Designing a nanobody against a YruB-family glutaredoxin-like protein

The target is a small glutaredoxin-like protein of the YruB family.

Target sequence: MTESSVQNQASEISTVKVYSTPVCPYCQMAKDFLKKNNIAYQEIDVSKNEQSFQEMVQRSGQMGVPVLDVKGTIVVGFNRRAIAQLLDIQLDL

Starting nanobody: QVQLQESGGGLVQAGGSLRLSCAASGRTDNIETMGWFRQAPGTEREFVAAIMVDTGSQYYADSVKGRFTISIDKAKNTVYLQMNSLKPEDTAVYYCAAFTEEDPSDGKQYWGQGTQVTVSS

A model of the two together, with the target as the first chain:
Amino acid sequence: MTESSVQNQASEISTVKVYSTPVCPYCQMAKDFLKKNNIAYQEIDVSKNEQSFQEMVQRSGQMGVPVLDVKGTIVVGFNRRAIAQLLDIQLDL
Amino acid sequence: QVQLQESGGGLVQAGGSLRLSCAASGRTDNIETMGWFRQAPGTEREFVAAIMVDTGSQYYADSVKGRFTISIDKAKNTVYLQMNSLKPEDTAVYYCAAFTEEDPSDGKQYWGQGTQVTVSS
């Protein structure tokens, strides 16, 4: 058994970020979609600090959530089909 | 469905001040955030400042923090950018923006036409 093969999979899996706030229904829908499909993601709460909001806006050009970073590709809003295509998820529901 | 009209740009000496205004019209009830971006020739458009309409929370790019102040008059649907201690590096076209959440699959961000700010040394 080798530790290196696990590290390679973990580093690729951990490349999804969700910019969100606690009171954002569409953010919750995006997180629920990722959870349902067993996609690990980092949640970035842009209401907690100014730097996170600035980062989101600089990367997306959008002053509002949700914004997703899917393997380096910015997806504005909860675009279910774009997210699924980038992650090779079959949409069967 | 939202129209934005900027005003207040112009020529000013370094160290001076300007106040930009942006009036929103149309479907303004759905606006969640208003703000300002700027673009100098040969650069990408960059974030300057934003204000959340409901909470009044303000956000600033590091390059303008402490010199620029964003504010809003909700009764007039108008956002302001007070620019103090201006530097030649602040020279750019300034764009007003408004973010609305109209659809679960994407938000909609509206843009003004821009107003030129020129800071001479």

Numbering runs sequentially along each chain, without an antibody scheme. The target's site comprised a helix carrying Glu50, Phe53 and Val57, the Gly61 to Pro66 loop, and a patch around Tyr26 and Phe78. All structures and binding effects here were computed, and only experiments could confirm them. Every change was made to the nanobody, starting from the best design so far, called the baseline.

1. Following Tyr59 to Phe, Phe99 to Arg and Asp103 to Trp, the binder was predicted to hold about as tightly as the baseline, which stayed. In CDR3, Arg99 hydrogen-bonded to target Gln62 and Trp103 reached target Tyr26 and Met29, while Phe59 kept the old packing. Losing the bond from binder Thr33 to the target's Met63 backbone may have offset those gains.

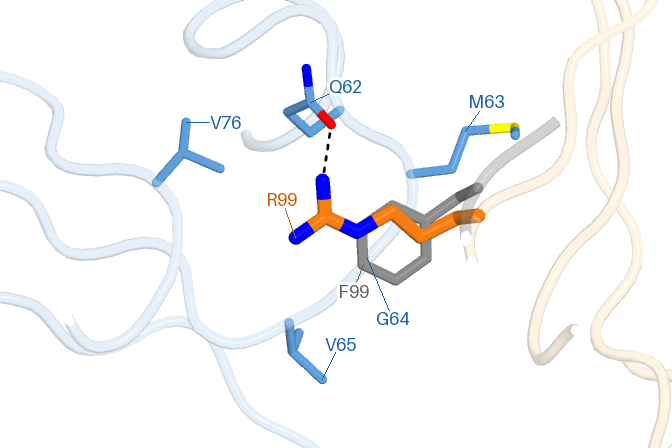
Phe99 to Arg near target Gln62 and Met63, with the old side chain gray, the new one orange and target residues blue. Dashes in these pictures mark polar contacts in a single prediction; the discussion ignores those that don't recur across predictions.

2. The Glu32 to Gln variant was a far better predicted binder and became the baseline. This CDR1 position had made no steady contact, but Gln32 lay against target Gly64 and hydrogen-bonded to the Val65 backbone. An amide can donate a hydrogen bond where a carboxylate cannot, and it is easier to bury, which probably suited this loop.

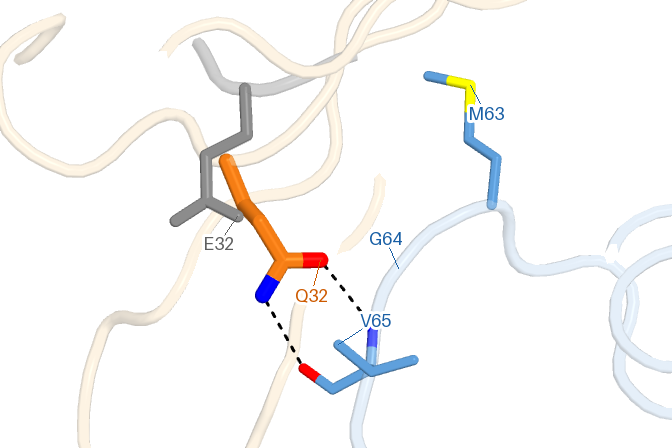
Glu32 to Gln beside target Met63, Gly64 and Val65.

3. Changing Tyr59 to Leu, Phe99 to Asn and Asp103 to Phe sharply lowered predicted affinity, so the baseline stood. Asn99 bonded to target Gln62 and the Gly64 backbone but lost the phenylalanine's reach to Val76. Leu59 and Phe103 altered little. Binder Gln32 and Thr33 both lost their bonds to the target backbone, a plausible cause of the drop.

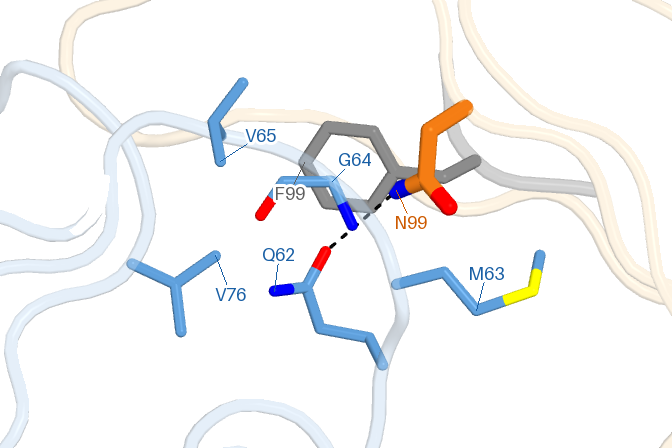
Phe99 to Asn near target Gln62, Gly64 and Val76.

4. After Gly35 to Leu, Ala97 to Asp and Gly107 to Arg, binding was expected to be much weaker, and the changes were dropped. No reliable bound arrangement emerged. Binder Gly35 and Ala97 had sat by target Met63, and Gly107 by Val76, so bulk or charge beside these hydrophobic residues may have been responsible.

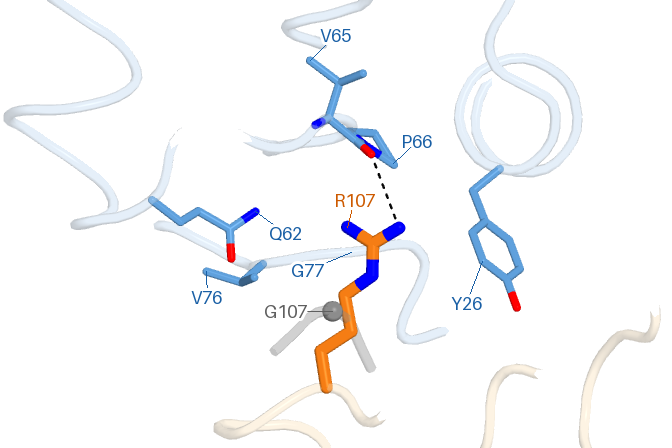
Gly107 to Arg with target Val65, Val76 and Gly77.

5. The variant with Asp54 to Tyr, Ser105 to Phe and Gln109 to Tyr was a far worse binder in the model and was discarded. Ser105 had bonded backbone to backbone with target Phe78, and Gln109 to the target's Gly61 and Met63 backbones, while Asp54 had no steady partner. The aromatic rings might not have fitted, but the complex was too uncertain to tell.

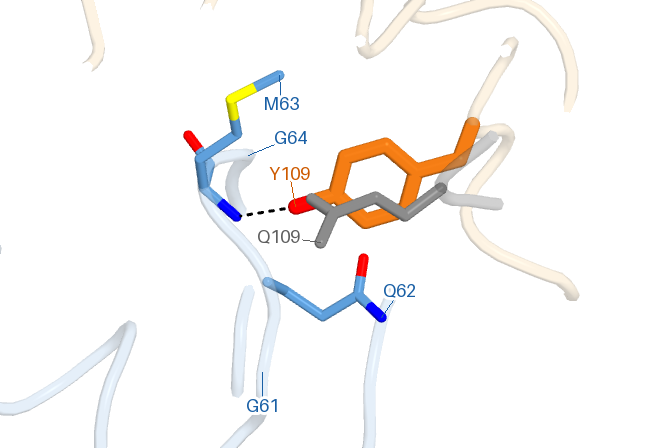
Gln109 to Tyr by target Gly61, Gln62 and Met63.

6. Thr33 to Arg, Ser105 to Ala and Gly107 to Pro greatly reduced computed affinity, leaving the baseline in place. Arg33 kept its hold on target Met63, and Pro107 settled against target Val76 and Gly77. However, Ala105 lost the backbone bond to target Phe78, and binder Gln32 lost its contacts. The added packing apparently could not make up for that.

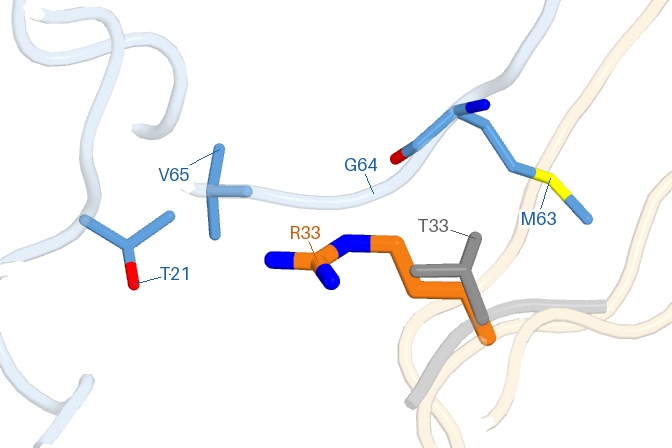
Thr33 to Arg near target Thr21, Met63 and Gly64.

7. With Pro104 to Gly, Ser105 to Gly and Gln109 to Ile, the binder was predicted to bind more tightly and became the baseline. Gly104 gave up the proline's contacts with target Tyr26, Met29 and Phe78 almost entirely, but Gly105 kept the Phe78 backbone bond. Ile109 lay against target Gln62 and Met63 without the glutamine's hydrogen bonds. Lost contacts hardly explain a gain, though the glycines may have let CDR3 settle more comfortably.

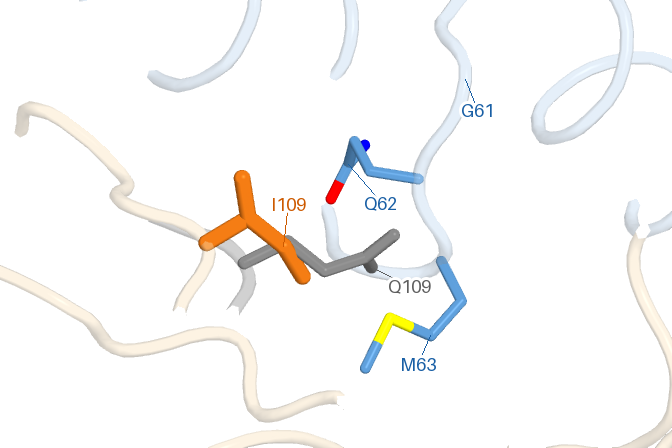
Gln109 to Ile alongside target Gly61, Gln62 and Met63.

8. The variant combining Met52 to Asp, Phe99 to Ser and Gly107 to Leu was modelled as about equal to the baseline, which was kept. Ser99 hydrogen-bonded to target Gln62, while Leu107 took over the phenylalanine's packing on target Gly64, Val65 and Val76. In CDR2, Asp52 lost the methionine's contact with target Thr21, possibly masking a benefit.

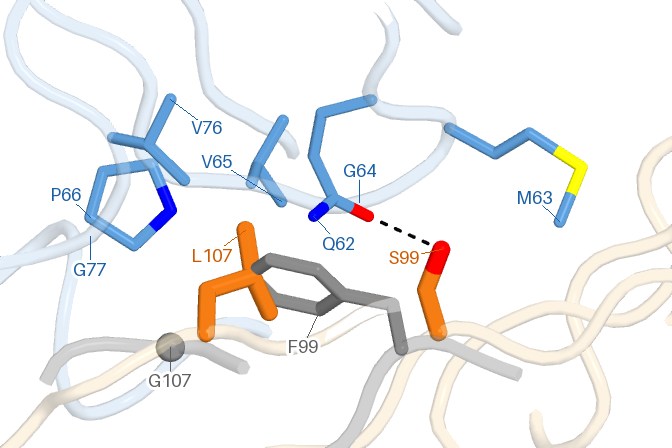
Phe99 to Ser and Gly107 to Leu around target Gln62, Val65 and Val76.

9. Thr33 to Val, Glu101 to Met and Gly107 to Leu cut predicted affinity steeply and were not kept. Thr33 had touched target Met63 and Glu101 target Tyr26, but the variant could not be placed with confidence. Binder Phe99 was still present this time, so it may have competed with Leu107 for the same space.

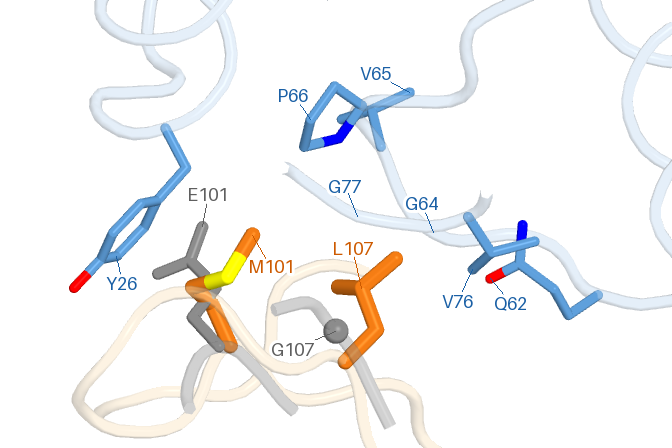
Gly107 to Leu and Glu101 to Met near target Tyr26, Val65 and Val76.

10. Following Thr33 to Val, Phe99 to Ser and Gly107 to Leu, binding was expected to be about as tight as before, so the baseline stayed. Val33 touched target Met63 as threonine had, and Ser99 and Leu107 repeated their round 8 contacts. Val33 and Leu107 were therefore tolerated together, consistent with leucine needing a small residue at 99.

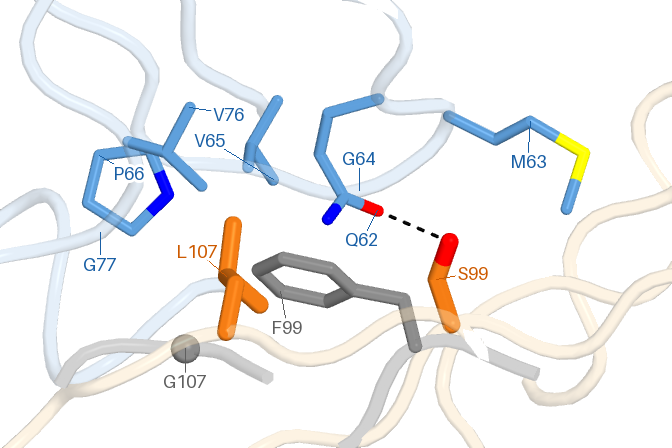
Phe99 to Ser and Gly107 to Leu beside target Met63, Gly64 and Gly77.

11. The Phe99 to Ser, Glu101 to Met and Asp106 to Lys variant was about as good a predicted binder as the baseline and did not replace it. Ser99 traded much of the ring's packing for bonds to target Gln62 and the Met63 backbone. Met101 extended from target Tyr26 to Pro66 and Gly77, while Lys106 lost the aspartate's contact with target Asn79. Gains and losses seemingly balanced.

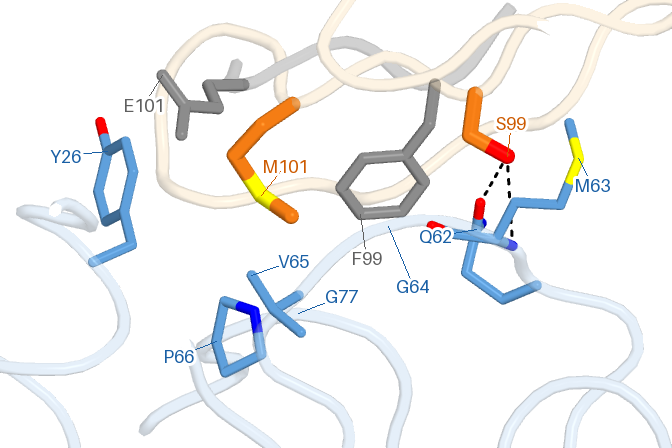
Phe99 to Ser and Glu101 to Met with target Tyr26, Gln62 and Pro66.

12. Tyr59 to Thr, Ala97 to Thr and Asp106 to His lowered computed affinity and were set aside. Thr59 stayed on target Phe53, exchanging Ser47 for Glu50 and Gln54. Thr97 still touched target Met63, and His106 let go of target Asn79. Binder framework residues Phe37 and Phe47 lost contact with target Val57 and Phe53 respectively, suggesting a poorer seat on the helix.

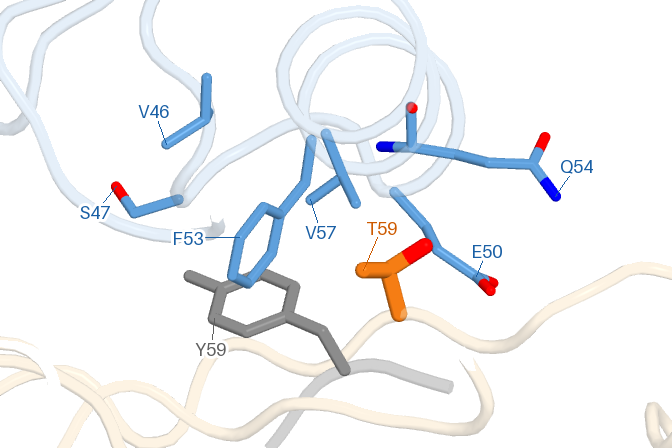
Tyr59 to Thr facing target Glu50, Phe53 and Gln54.

13. After Thr55 to Leu, Phe99 to Ser and Gly107 to Leu, the binder was predicted to hold more tightly and became the baseline. In CDR2, Thr55 had only grazed target Val23, whereas Leu55 covered both Thr21 and Val23. Ser99 bonded to target Gln62 and the Met63 backbone, and Leu107 again lay across target Val65 and Val76. That pair had broken even with other companions in rounds 8 and 10, so Leu55's hydrophobic reach probably helped, though it was never tested alone.

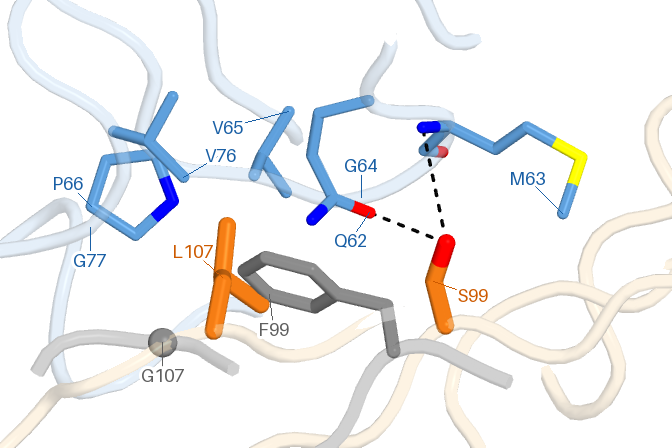
Phe99 to Ser and Gly107 to Leu near target Gln62, Met63 and Val76.

14. The Thr33 to Phe variant roughly matched the baseline as a predicted binder and was not adopted. The ring gave up the bond to the target's Met63 backbone but added packing on Phe53 and Gly64, while binder Met52 lost its contact with Phe53. Packing apparently compensated for the hydrogen bond.

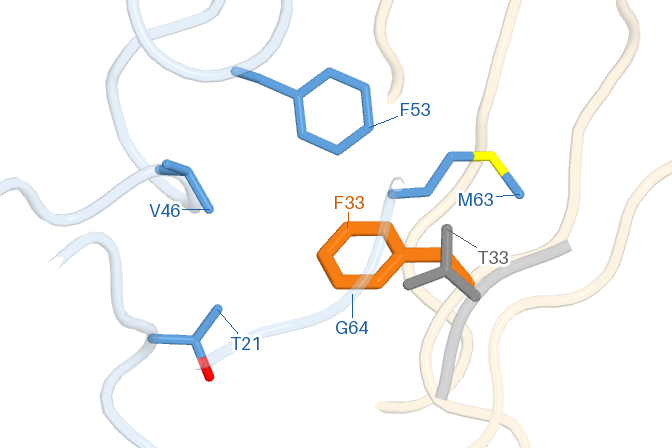
Thr33 to Phe among target Phe53, Met63 and Gly64.

15. Gln32 to Tyr, Gly105 to Tyr and Ile109 to Thr lowered predicted affinity heavily, and the baseline remained. Tyr32 lost the bond to the target's Val65 backbone. Tyr105 added packing on target Phe78 but lost a backbone bond to Tyr26. Thr109 bonded to target Gln62, while binder Ser99 stopped doing so. Given round 2, removing Gln32 was a likely contributor.

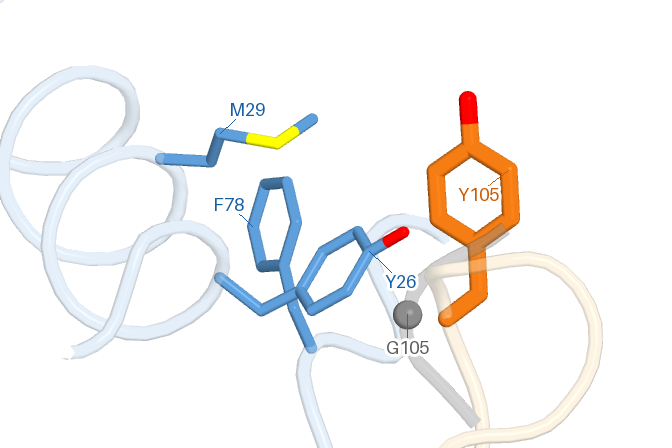
Gly105 to Tyr beside target Tyr26, Met29 and Phe78.

16. Following Ser57 to Tyr, Ala97 to Ile and Gly104 to Trp, much weaker binding was expected, and the changes were discarded. Tyr57 replaced a bond to the target's Ser47 backbone with packing, and Trp104 lost the backbone bond to target Tyr26. Ile97 pressed against target Gln62 and Met63, perhaps crowding that loop, since binder Thr33 and Ser99 lost their bonds to it.

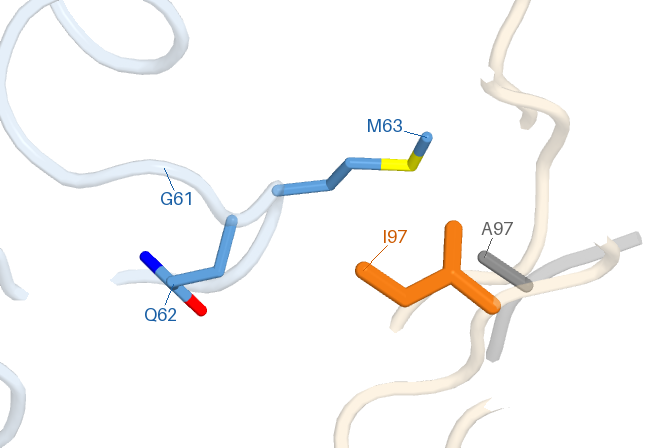
Ala97 to Ile next to target Gly61, Gln62 and Met63.

17. The Ser99 to Pro, Glu102 to Lys and Asp103 to Glu variant was a worse predicted binder, so the baseline held. Proline has neither a hydroxyl nor a backbone NH, and the bonds from position 99 to target Gln62 and Met63 disappeared, plausibly explaining the decline. Lys102 gained a backbone bond to target Tyr26 as binder Gly104 lost one, and Glu103 remained peripheral.

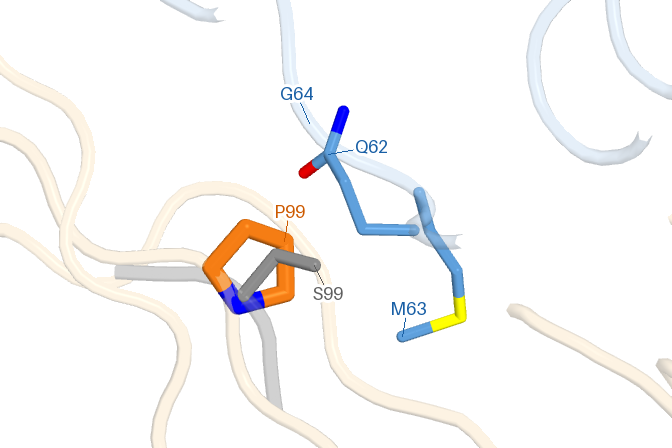
Ser99 to Pro by target Gln62, Met63 and Gly64.

The best design came from round 13 and carried Gln32, Leu55, Ser99, Gly104, Gly105, Leu107 and Ile109. It was predicted to bind far better than the starting nanobody, with a confidently modelled interface.

Final sequence: QVQLQESGGGLVQAGGSLRLSCAASGRTDNIQTMGWFRQAPGTEREFVAAIMVDLGSQYYADSVKGRFTISIDKAKNTVYLQMNSLKPEDTAVYYCAASTEEDGGDLKIYWGQGTQVTVSS

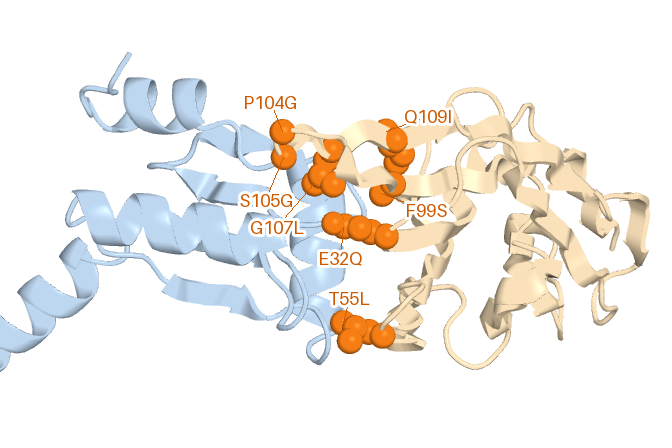
The whole final complex, with the target pale blue, the binder pale orange and side chains that differ from the start as orange spheres.

The predictions favored hydrogen-bonding partners for the target's Gln62 to Val65 loop, most clearly a neutral amide at binder position 32. Ser99 and Thr33 bonded there too, although position 33 also accepted valine or phenylalanine. Hydrophobic side chains suited the surroundings: Leu55 on target Thr21 and Val23, Leu107 on target Val65 and Val76 with serine at 99 making room, and Phe37, Phe47 and Tyr59 along the target helix. Binder Lys65 kept its salt bridge with target Glu50, and glycines at 104 and 105 offered backbone bonds to target Tyr26 and Phe78.

The predictions disfavored designs that enlarged binder Ala97, placed aromatic rings at 104 or 105, combined Leu107 with Phe99, or lost the bond from Gln32. Those warnings came from grouped changes, so none was established for a single residue.